Mutating a nanobody against a bacterial ACT domain-containing protein

The target was a bacterial ACT domain-containing protein, possibly a single domain of it. Its binding site lay mostly on strands and adjoining loops, where hydrophobic and charged side chains were mixed.

Target sequence: MLCYIDINRIGGFFMRVEQISVLLRNEPGVLSKILGTISNGDINILGLTINETAAFGELRLIVNDTQKTRELLEKIDISHNIVKVIVVKLPDRPGELLKIASLLSDYDINIDYIYTLSSGRKFAFVVIKSWDMPATQEILLEKEIEIVSIEEILSN

Starting nanobody (VHH): QVQLQESGGGLVQAGGSLRLSCAASGTISRFNSMGWYRQAPGKEREFVATITSSDLTAYADSVKGRFTISRDNAKNTVYLQMNSLKPEDTAVYYCAVARKFAVDNASLYDYWGQGTQVTVSS

Structure prediction before any mutation:
């Protein structure tokens, strides 16, 4: 038995959060159509970001009901996929994001993207997607940085 | 560095099909966009299709419904299935990859293949 692998599998290895990723055409009204559909479904958007080129963007969403959101997007014929991301809970003060970026850089891990979720509390939830998610998870756990589940995000 | 090798091009009659492959070799870094572009003689290079690291796909209007982009992450290979080919599809087809989100913005692609000729006869 590879004990370190089993420990990683048991110690919250499946605390990845589902992000919905949607490829958008850069056309008037596309984003508002998607957001309107989600709003009409009584779905809370916990966080979002858009990464854009000239003609396209990738909308990244974390929501309180991933399955319902997928069903709604399918009904309006919007192509999307699920990406598993890591979410960490950090003190809401200056320098905390820099600490994460510096830590991963020290281990030669390239960050794909980072963004925050809406919290408005004494802490921040921060989404991390890197080029090596297993290594990122191991480093964060080793440094005792709190990785949270979607349930923890929803309970605040 | 990354090197890209296209294959699968050739001569085909109109209405026929071809499948292009693009294999990445060298130190494989993560990429956010993997795409196909084409250039016909005397024309500018144009976007054909892209697949993102999230497996979202985008197509030029001229090929939508006829071409399908896909990838095999285990082999670091992207494919372009081209059906219902037309003489207008005749071009050199280039594979390209980008570490950043690029899709149809050719200037953001970091690595380009040498191209493979596709010729569609009447």

All structures and outcomes here were computed, with no measured affinities behind them. Numbering ran sequentially along each chain and followed no antibody scheme. Every mutation was made in the binder, on the running best, which at first was the starting design.

1. F101N replaced a CDR3 phenylalanine that rested against target L23, N51, E52, T53, G57 and E58. Mutant F101N — predicted effect: unfavorable for binding. No reliable pose emerged. The small, polar amide probably could not replace the ring's nonpolar contact around target L23.

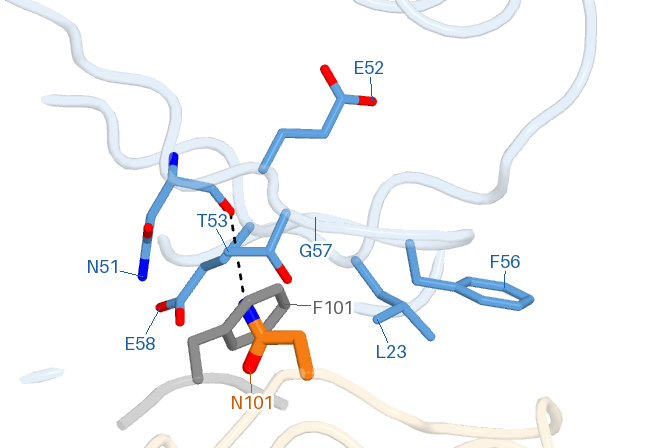
F101N beside target L23, N51, E52, T53, F56, G57 and E58, with the old side chain gray, the new one orange and target residues blue. Dashes in these pictures mark polar contacts in a single prediction; the description keeps to bonds found in a majority of the models.

2. L56D put a carboxylate in CDR2, where leucine lay against target S21, V22, L23, H80 and N81. Owing to L56D, the modelled complex weakened. The mutant could not be placed with confidence. Stripping water from a charge on this partly hydrophobic strand surface was likely costly.

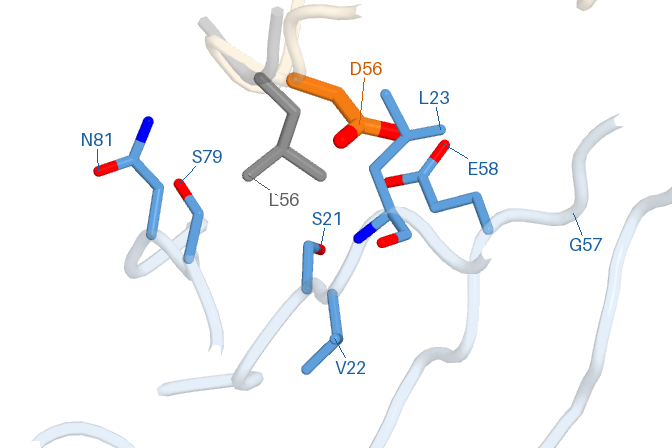
L56D laid onto the earlier pose, with target S21, V22, L23, E58 and N81.

3. F101K exchanged the ring lying between target L23, T53 and E58 for a flexible, positive side chain. Under F101K, predicted binding to the target was worse. Its contacts remained uncertain. Nearby target E52 and E58 apparently offered lysine too little to repay the lost hydrophobic packing.

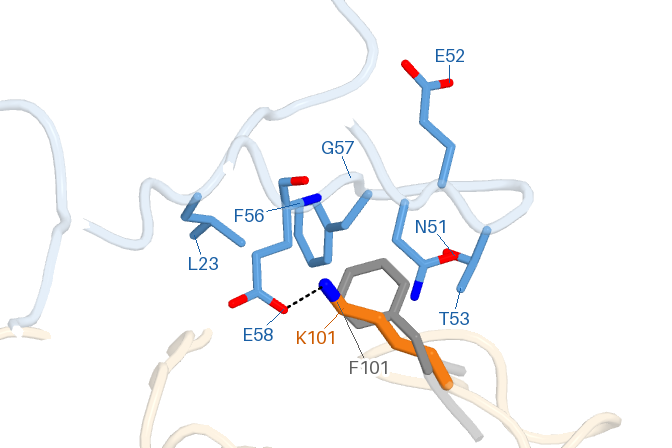
F101K with target L23, N51, E52, T53 and E58.

4. A102S added a hydroxyl to a CDR3 alanine that only grazed target T53. Mutant A102S — predicted effect: about neutral for binding. Alanine was kept. The position seemed peripheral, although the lack of a dependable pose left the serine's role unknown.

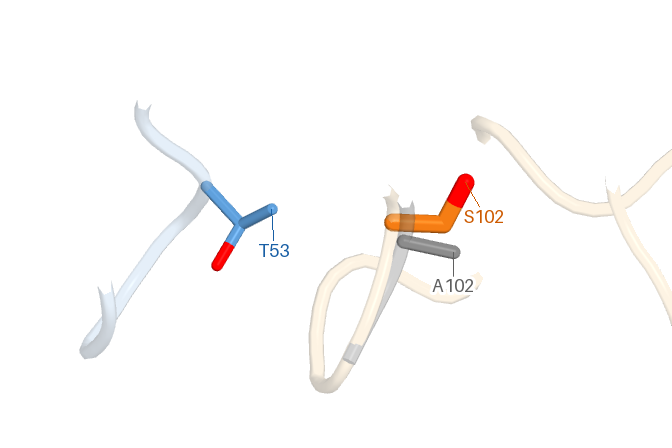
A102S beside target T53.

5. D104G removed a CDR3 side chain that leaned on target A55 and F56. With D104G, the modelled complex stayed about as strong as before, and the mutation was not adopted. Glycine hardly reached those residues. Binder L108 gained contact with target T53, while binder L56 lost target V22, so small gains and losses may have cancelled.

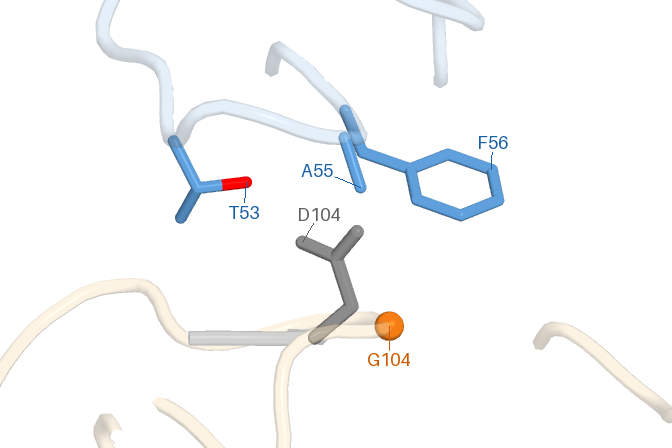
D104G with target T53, A55 and F56.

6. V103Q placed a longer, polar side chain where a CDR3 valine touched target F56. Under V103Q, computed binding was worse. No trustworthy pose was obtained. A compact hydrocarbon probably suited the target's aromatic ring better than an amide did.

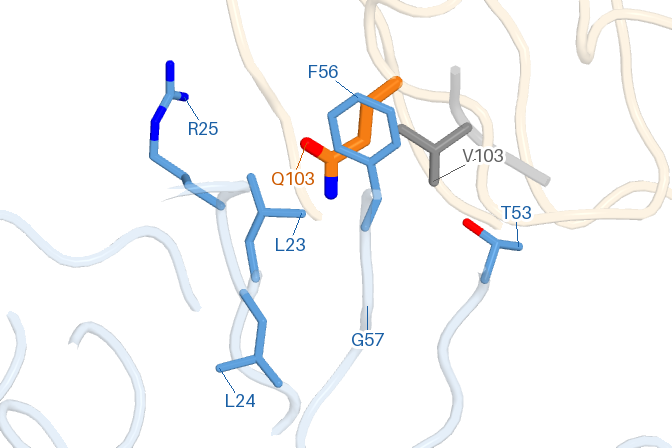
V103Q with target L23, R25, T53, F56 and G57.

7. L56R and F101Y together changed the leucine on target S21, V22 and L23 and the phenylalanine that also met target L23. Owing to this pair, the predicted complex weakened. Neither new side chain could be located reliably. Both brought polar groups to a nonpolar contact, a plausible cost, but their shares could not be separated.

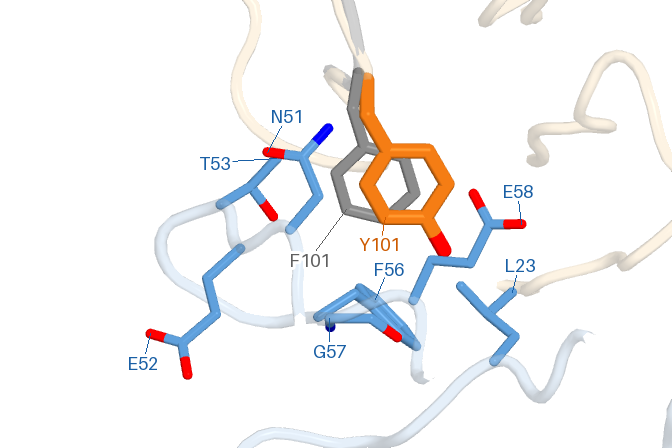
F101Y laid onto the earlier pose, with target L23, N51, T53 and E58.

8. S54R replaced a CDR2 serine that hydrogen-bonded to target E58 and had a backbone hydrogen bond with target N81. Mutant S54R — predicted effect: unfavorable for binding. The pose was uncertain, and the starting design remained the running best. Arginine may have been too large, or repelled by target R60 and K129 despite the acidic residues nearby.

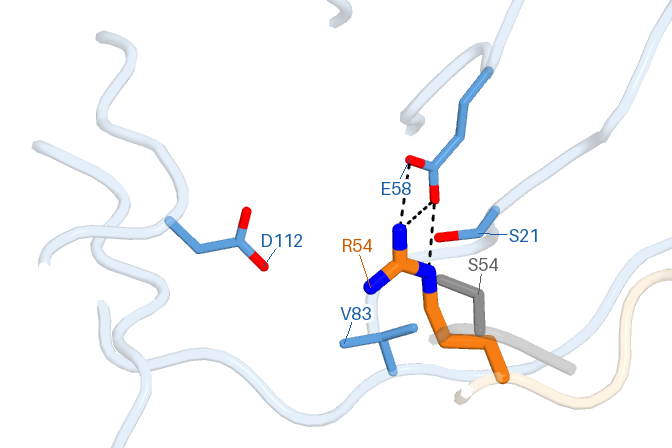
S54R with target S21, E58, V83 and D112.

9. D55G removed the side chain of a CDR2 aspartate whose contact was a backbone hydrogen bond with target N81. Owing to D55G, the modelled complex strengthened greatly, and this mutant became the running best. The pose shifted, leaving glycine only brushing target N81. Binder R30 gained a hydrogen bond to the backbone of target W131, and binder T57 a backbone hydrogen bond with target S79. Binder L56 and A58 lost target N81 and F56 respectively, and the salt bridge from binder D61 to target R25 disappeared. Since glycine touched so little, the benefit was probably indirect, coming from a freer loop backbone or the removal of a poorly paired charge.

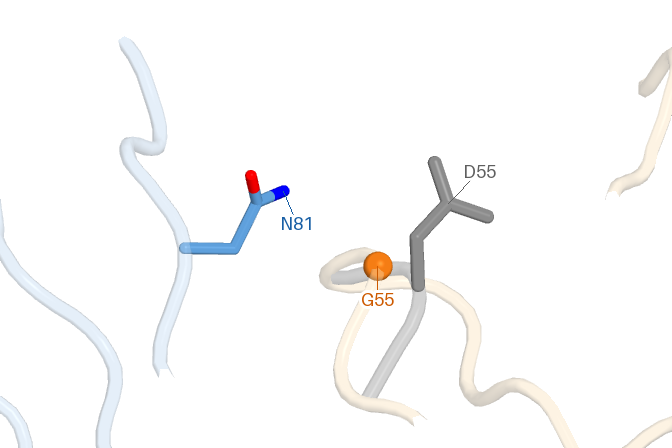
D55G beside target N81.

10. L56W and F101R altered the leucine now on target S21, V22, L23, E58 and H80, and the phenylalanine on target L23, T53, F56, G57 and E58. Under these mutations, predicted binding was far worse. No convincing pose was found. Crowding by the indole, a charge on the hydrophobic patch, or both could have been responsible.

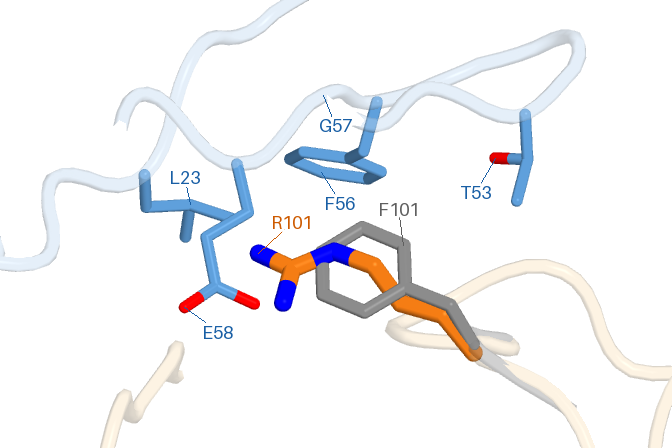
F101R laid onto the earlier pose, with target L23, T53, F56, G57 and E58.

11. S54D and L56I changed the serine bonded to target E58 and N81 and the leucine lying along target S21, V22 and L23. Mutant S54D/L56I — predicted effect: favorable for binding. Both mutations joined D55G in the running best. Binder D54 formed salt bridges with target R60 and K129, hydrogen-bonded to target Q19, S21 and Y113, touched target V83 and kept the backbone bond with target N81. Binder I56 covered much the same surface as leucine, trading target H80 for S79. Binder S53 gained a hydrogen bond to target D112 and contact with target W131, and binder R30 reached target N110, although the hydrogen bonds gained with D55G were lost. The carboxylate's new partners plausibly outweighed its closeness to acidic target E58 and D112, but neither mutation was tested alone.

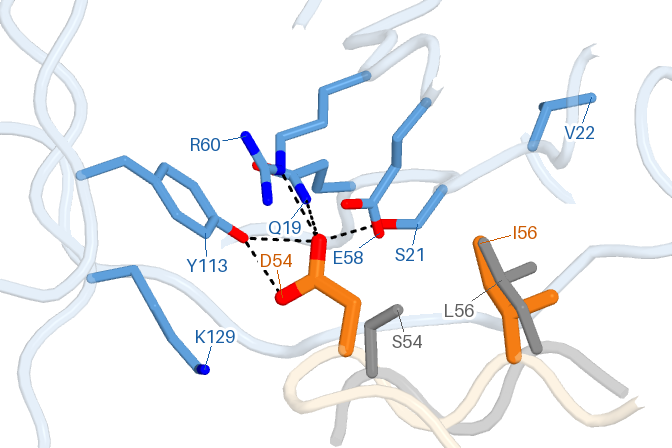
S54D and L56I with target Q19, S21, V22, E58, R60, Y113 and K129.

12. F101L put a smaller, aliphatic side chain in place of the ring on target L23, F56, G57 and E58. Owing to F101L, the computed complex strengthened, and the mutation was carried forward. Leucine retained target L23, F56 and G57 but no longer met E58. Binder S53 gained a backbone hydrogen bond with target K129, binder I56 reached target H80, and binder L108 settled on target F56. Leucine probably preserved the hydrophobic contact while letting the neighboring loops seat more closely.

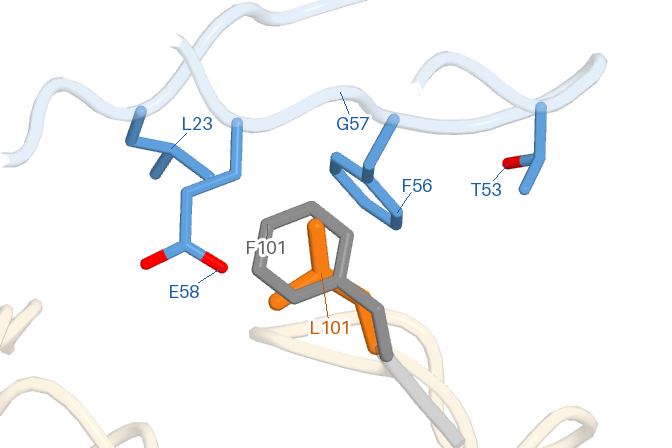
F101L with target L23, T53, F56, G57 and E58.

13. I56F introduced an aromatic ring where isoleucine fitted against target S21, V22, L23, E58, S79 and H80. Under I56F, predicted binding was far worse. Phenylalanine touched only target L23, and binder S53 lost contact with target W131. Hydrophobicity alone seemed insufficient here, as the rigid ring probably could not enter the space that isoleucine filled.

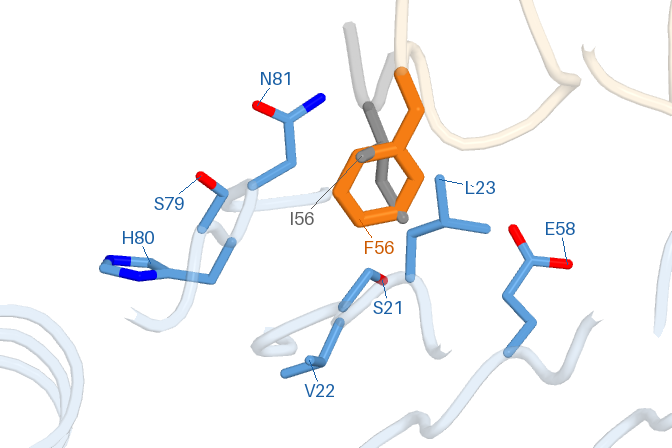
I56F with target S21, V22, L23, E58, S79 and H80.

14. L101Y replaced the leucine on target L23, F56 and G57 with a phenol ring. Mutant L101Y — predicted effect: strongly unfavorable for binding. Its placement was unresolved. Tyrosine restored the bulk of phenylalanine and added a hydroxyl, and both likely suited this nonpolar patch poorly.

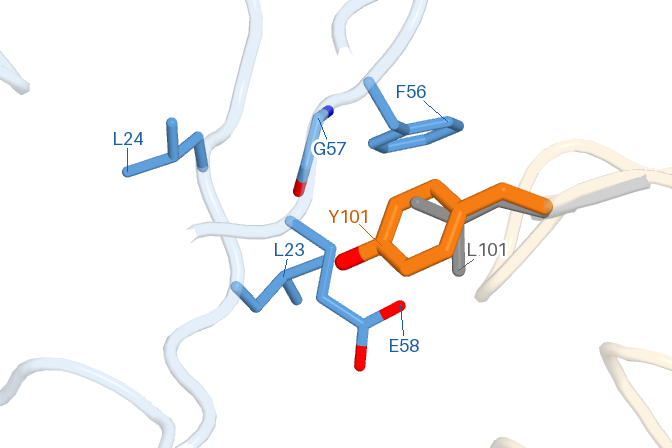
L101Y laid onto the earlier pose, with target L23, L24, F56, G57 and E58.

15. G55E and L101Y changed the glycine that skimmed target N81 and the leucine on target L23, F56 and G57. Owing to these mutations, the modelled complex weakened greatly. In a shifted pose, binder Y101 lay against target N51 and E58 and hydrogen-bonded to the latter, while binder E55 scarcely met target N81. Some starting contacts returned, including the salt bridge from binder D61 to target R25, but binder S53 lost its bonds to target D112 and K129. Tyrosine's hydrogen bond apparently did not compensate for leaving the hydrophobic patch. Because L101Y alone had been very unfavorable, the effect of G55E stayed unclear.

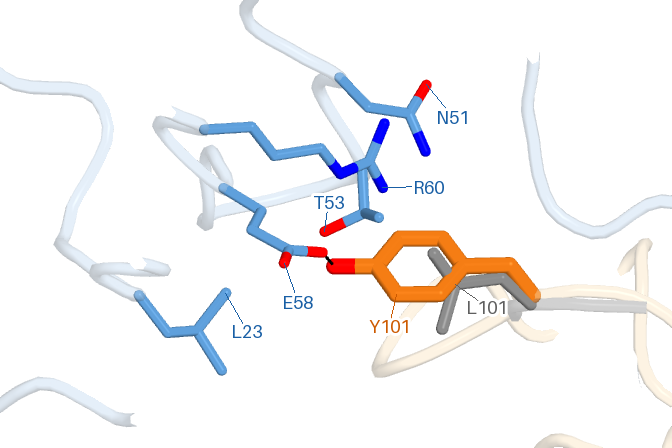
L101Y with the old binder laid onto the new pose, beside target L23, N51, T53, E58 and R60.

16. F31G removed a CDR1 ring that made only glancing contact with target W131. Under F31G, expected binding was worse. Glycine made no consistent contact with the target. Binder R30 traded target N110 for a hydrogen bond to the backbone of target W131, binder D54 came against target E58, and binder S53 lost its bonds to target D112 and K129. The phenylalanine may have supported the loop shapes, or glycine may have made CDR1 too mobile.

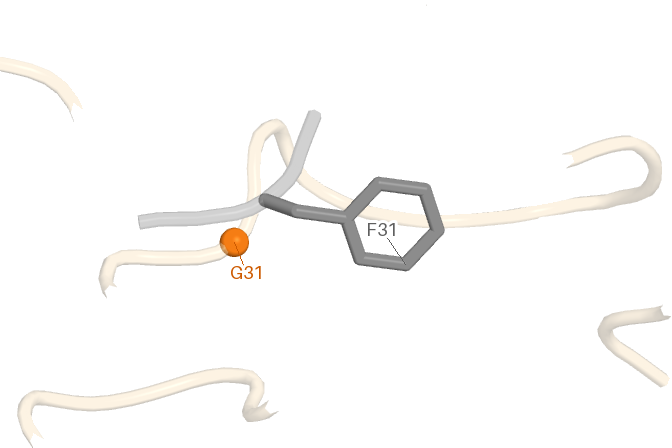
F31G, with no target residue close enough to be drawn.

17. S53W enlarged a CDR2 serine that hydrogen-bonded to target D112, had a backbone bond with target K129 and touched target W131. Mutant S53W — predicted effect: unfavorable for binding. Tryptophan still bonded to target D112 and lay against W131, and binder R30 gained a salt bridge with target D112 while nearing the like-charged target R60. However, binder D54 lost its salt bridge with target K129 and its packing against target Y113. The large ring probably disturbed this neighboring polar network, and serine was kept.

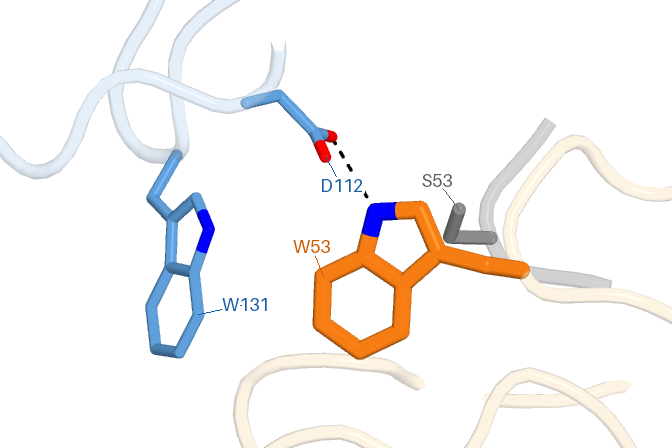
S53W with target D112 and W131.

The overall best was mutant 12, carrying S54D, D55G, L56I and F101L. It was predicted to bind far better than the starting design, and its interface was modelled with confidence.

Final sequence: QVQLQESGGGLVQAGGSLRLSCAASGTISRFNSMGWYRQAPGKEREFVATITSDGITAYADSVKGRFTISRDNAKNTVYLQMNSLKPEDTAVYYCAVARKLAVDNASLYDYWGQGTQVTVSS

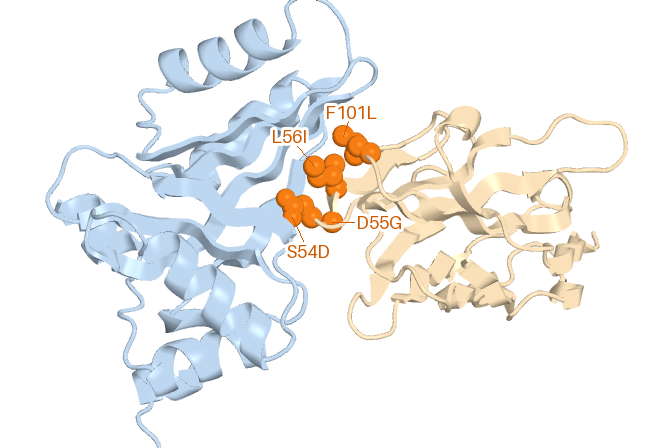
The whole final complex, with the target pale blue, the binder pale orange and the side chains that differ from the start as orange spheres.

The predictions favored medium-sized aliphatic side chains around target L23 and F56. Binder position 56 suited isoleucine or leucine, lying along target S21, V22 and L23, whereas aspartate and phenylalanine fared worse. Binder position 101 did best with leucine, followed by phenylalanine, and asparagine, lysine and tyrosine were choices to avoid. Valine was preferred to glutamine at binder position 103. Binder N105 and L108 also lay against target F56, and binder D104 ended in a salt bridge with target R25, though its removal had been neutral in the starting design.

On the polar side, the favored design had aspartate at binder position 54 facing target R60, K129, S21 and Y113, a gain seen only together with L56I. It was flanked by a small serine at binder position 53, bonded to target D112, and by glycine at 55, the single mutation with the largest predicted benefit. Binder R30 and N73 rested on target W131. The predictions argued against tryptophan at binder position 53, arginine at 54, and reducing binder F31 to glycine, however little that ring touched the target.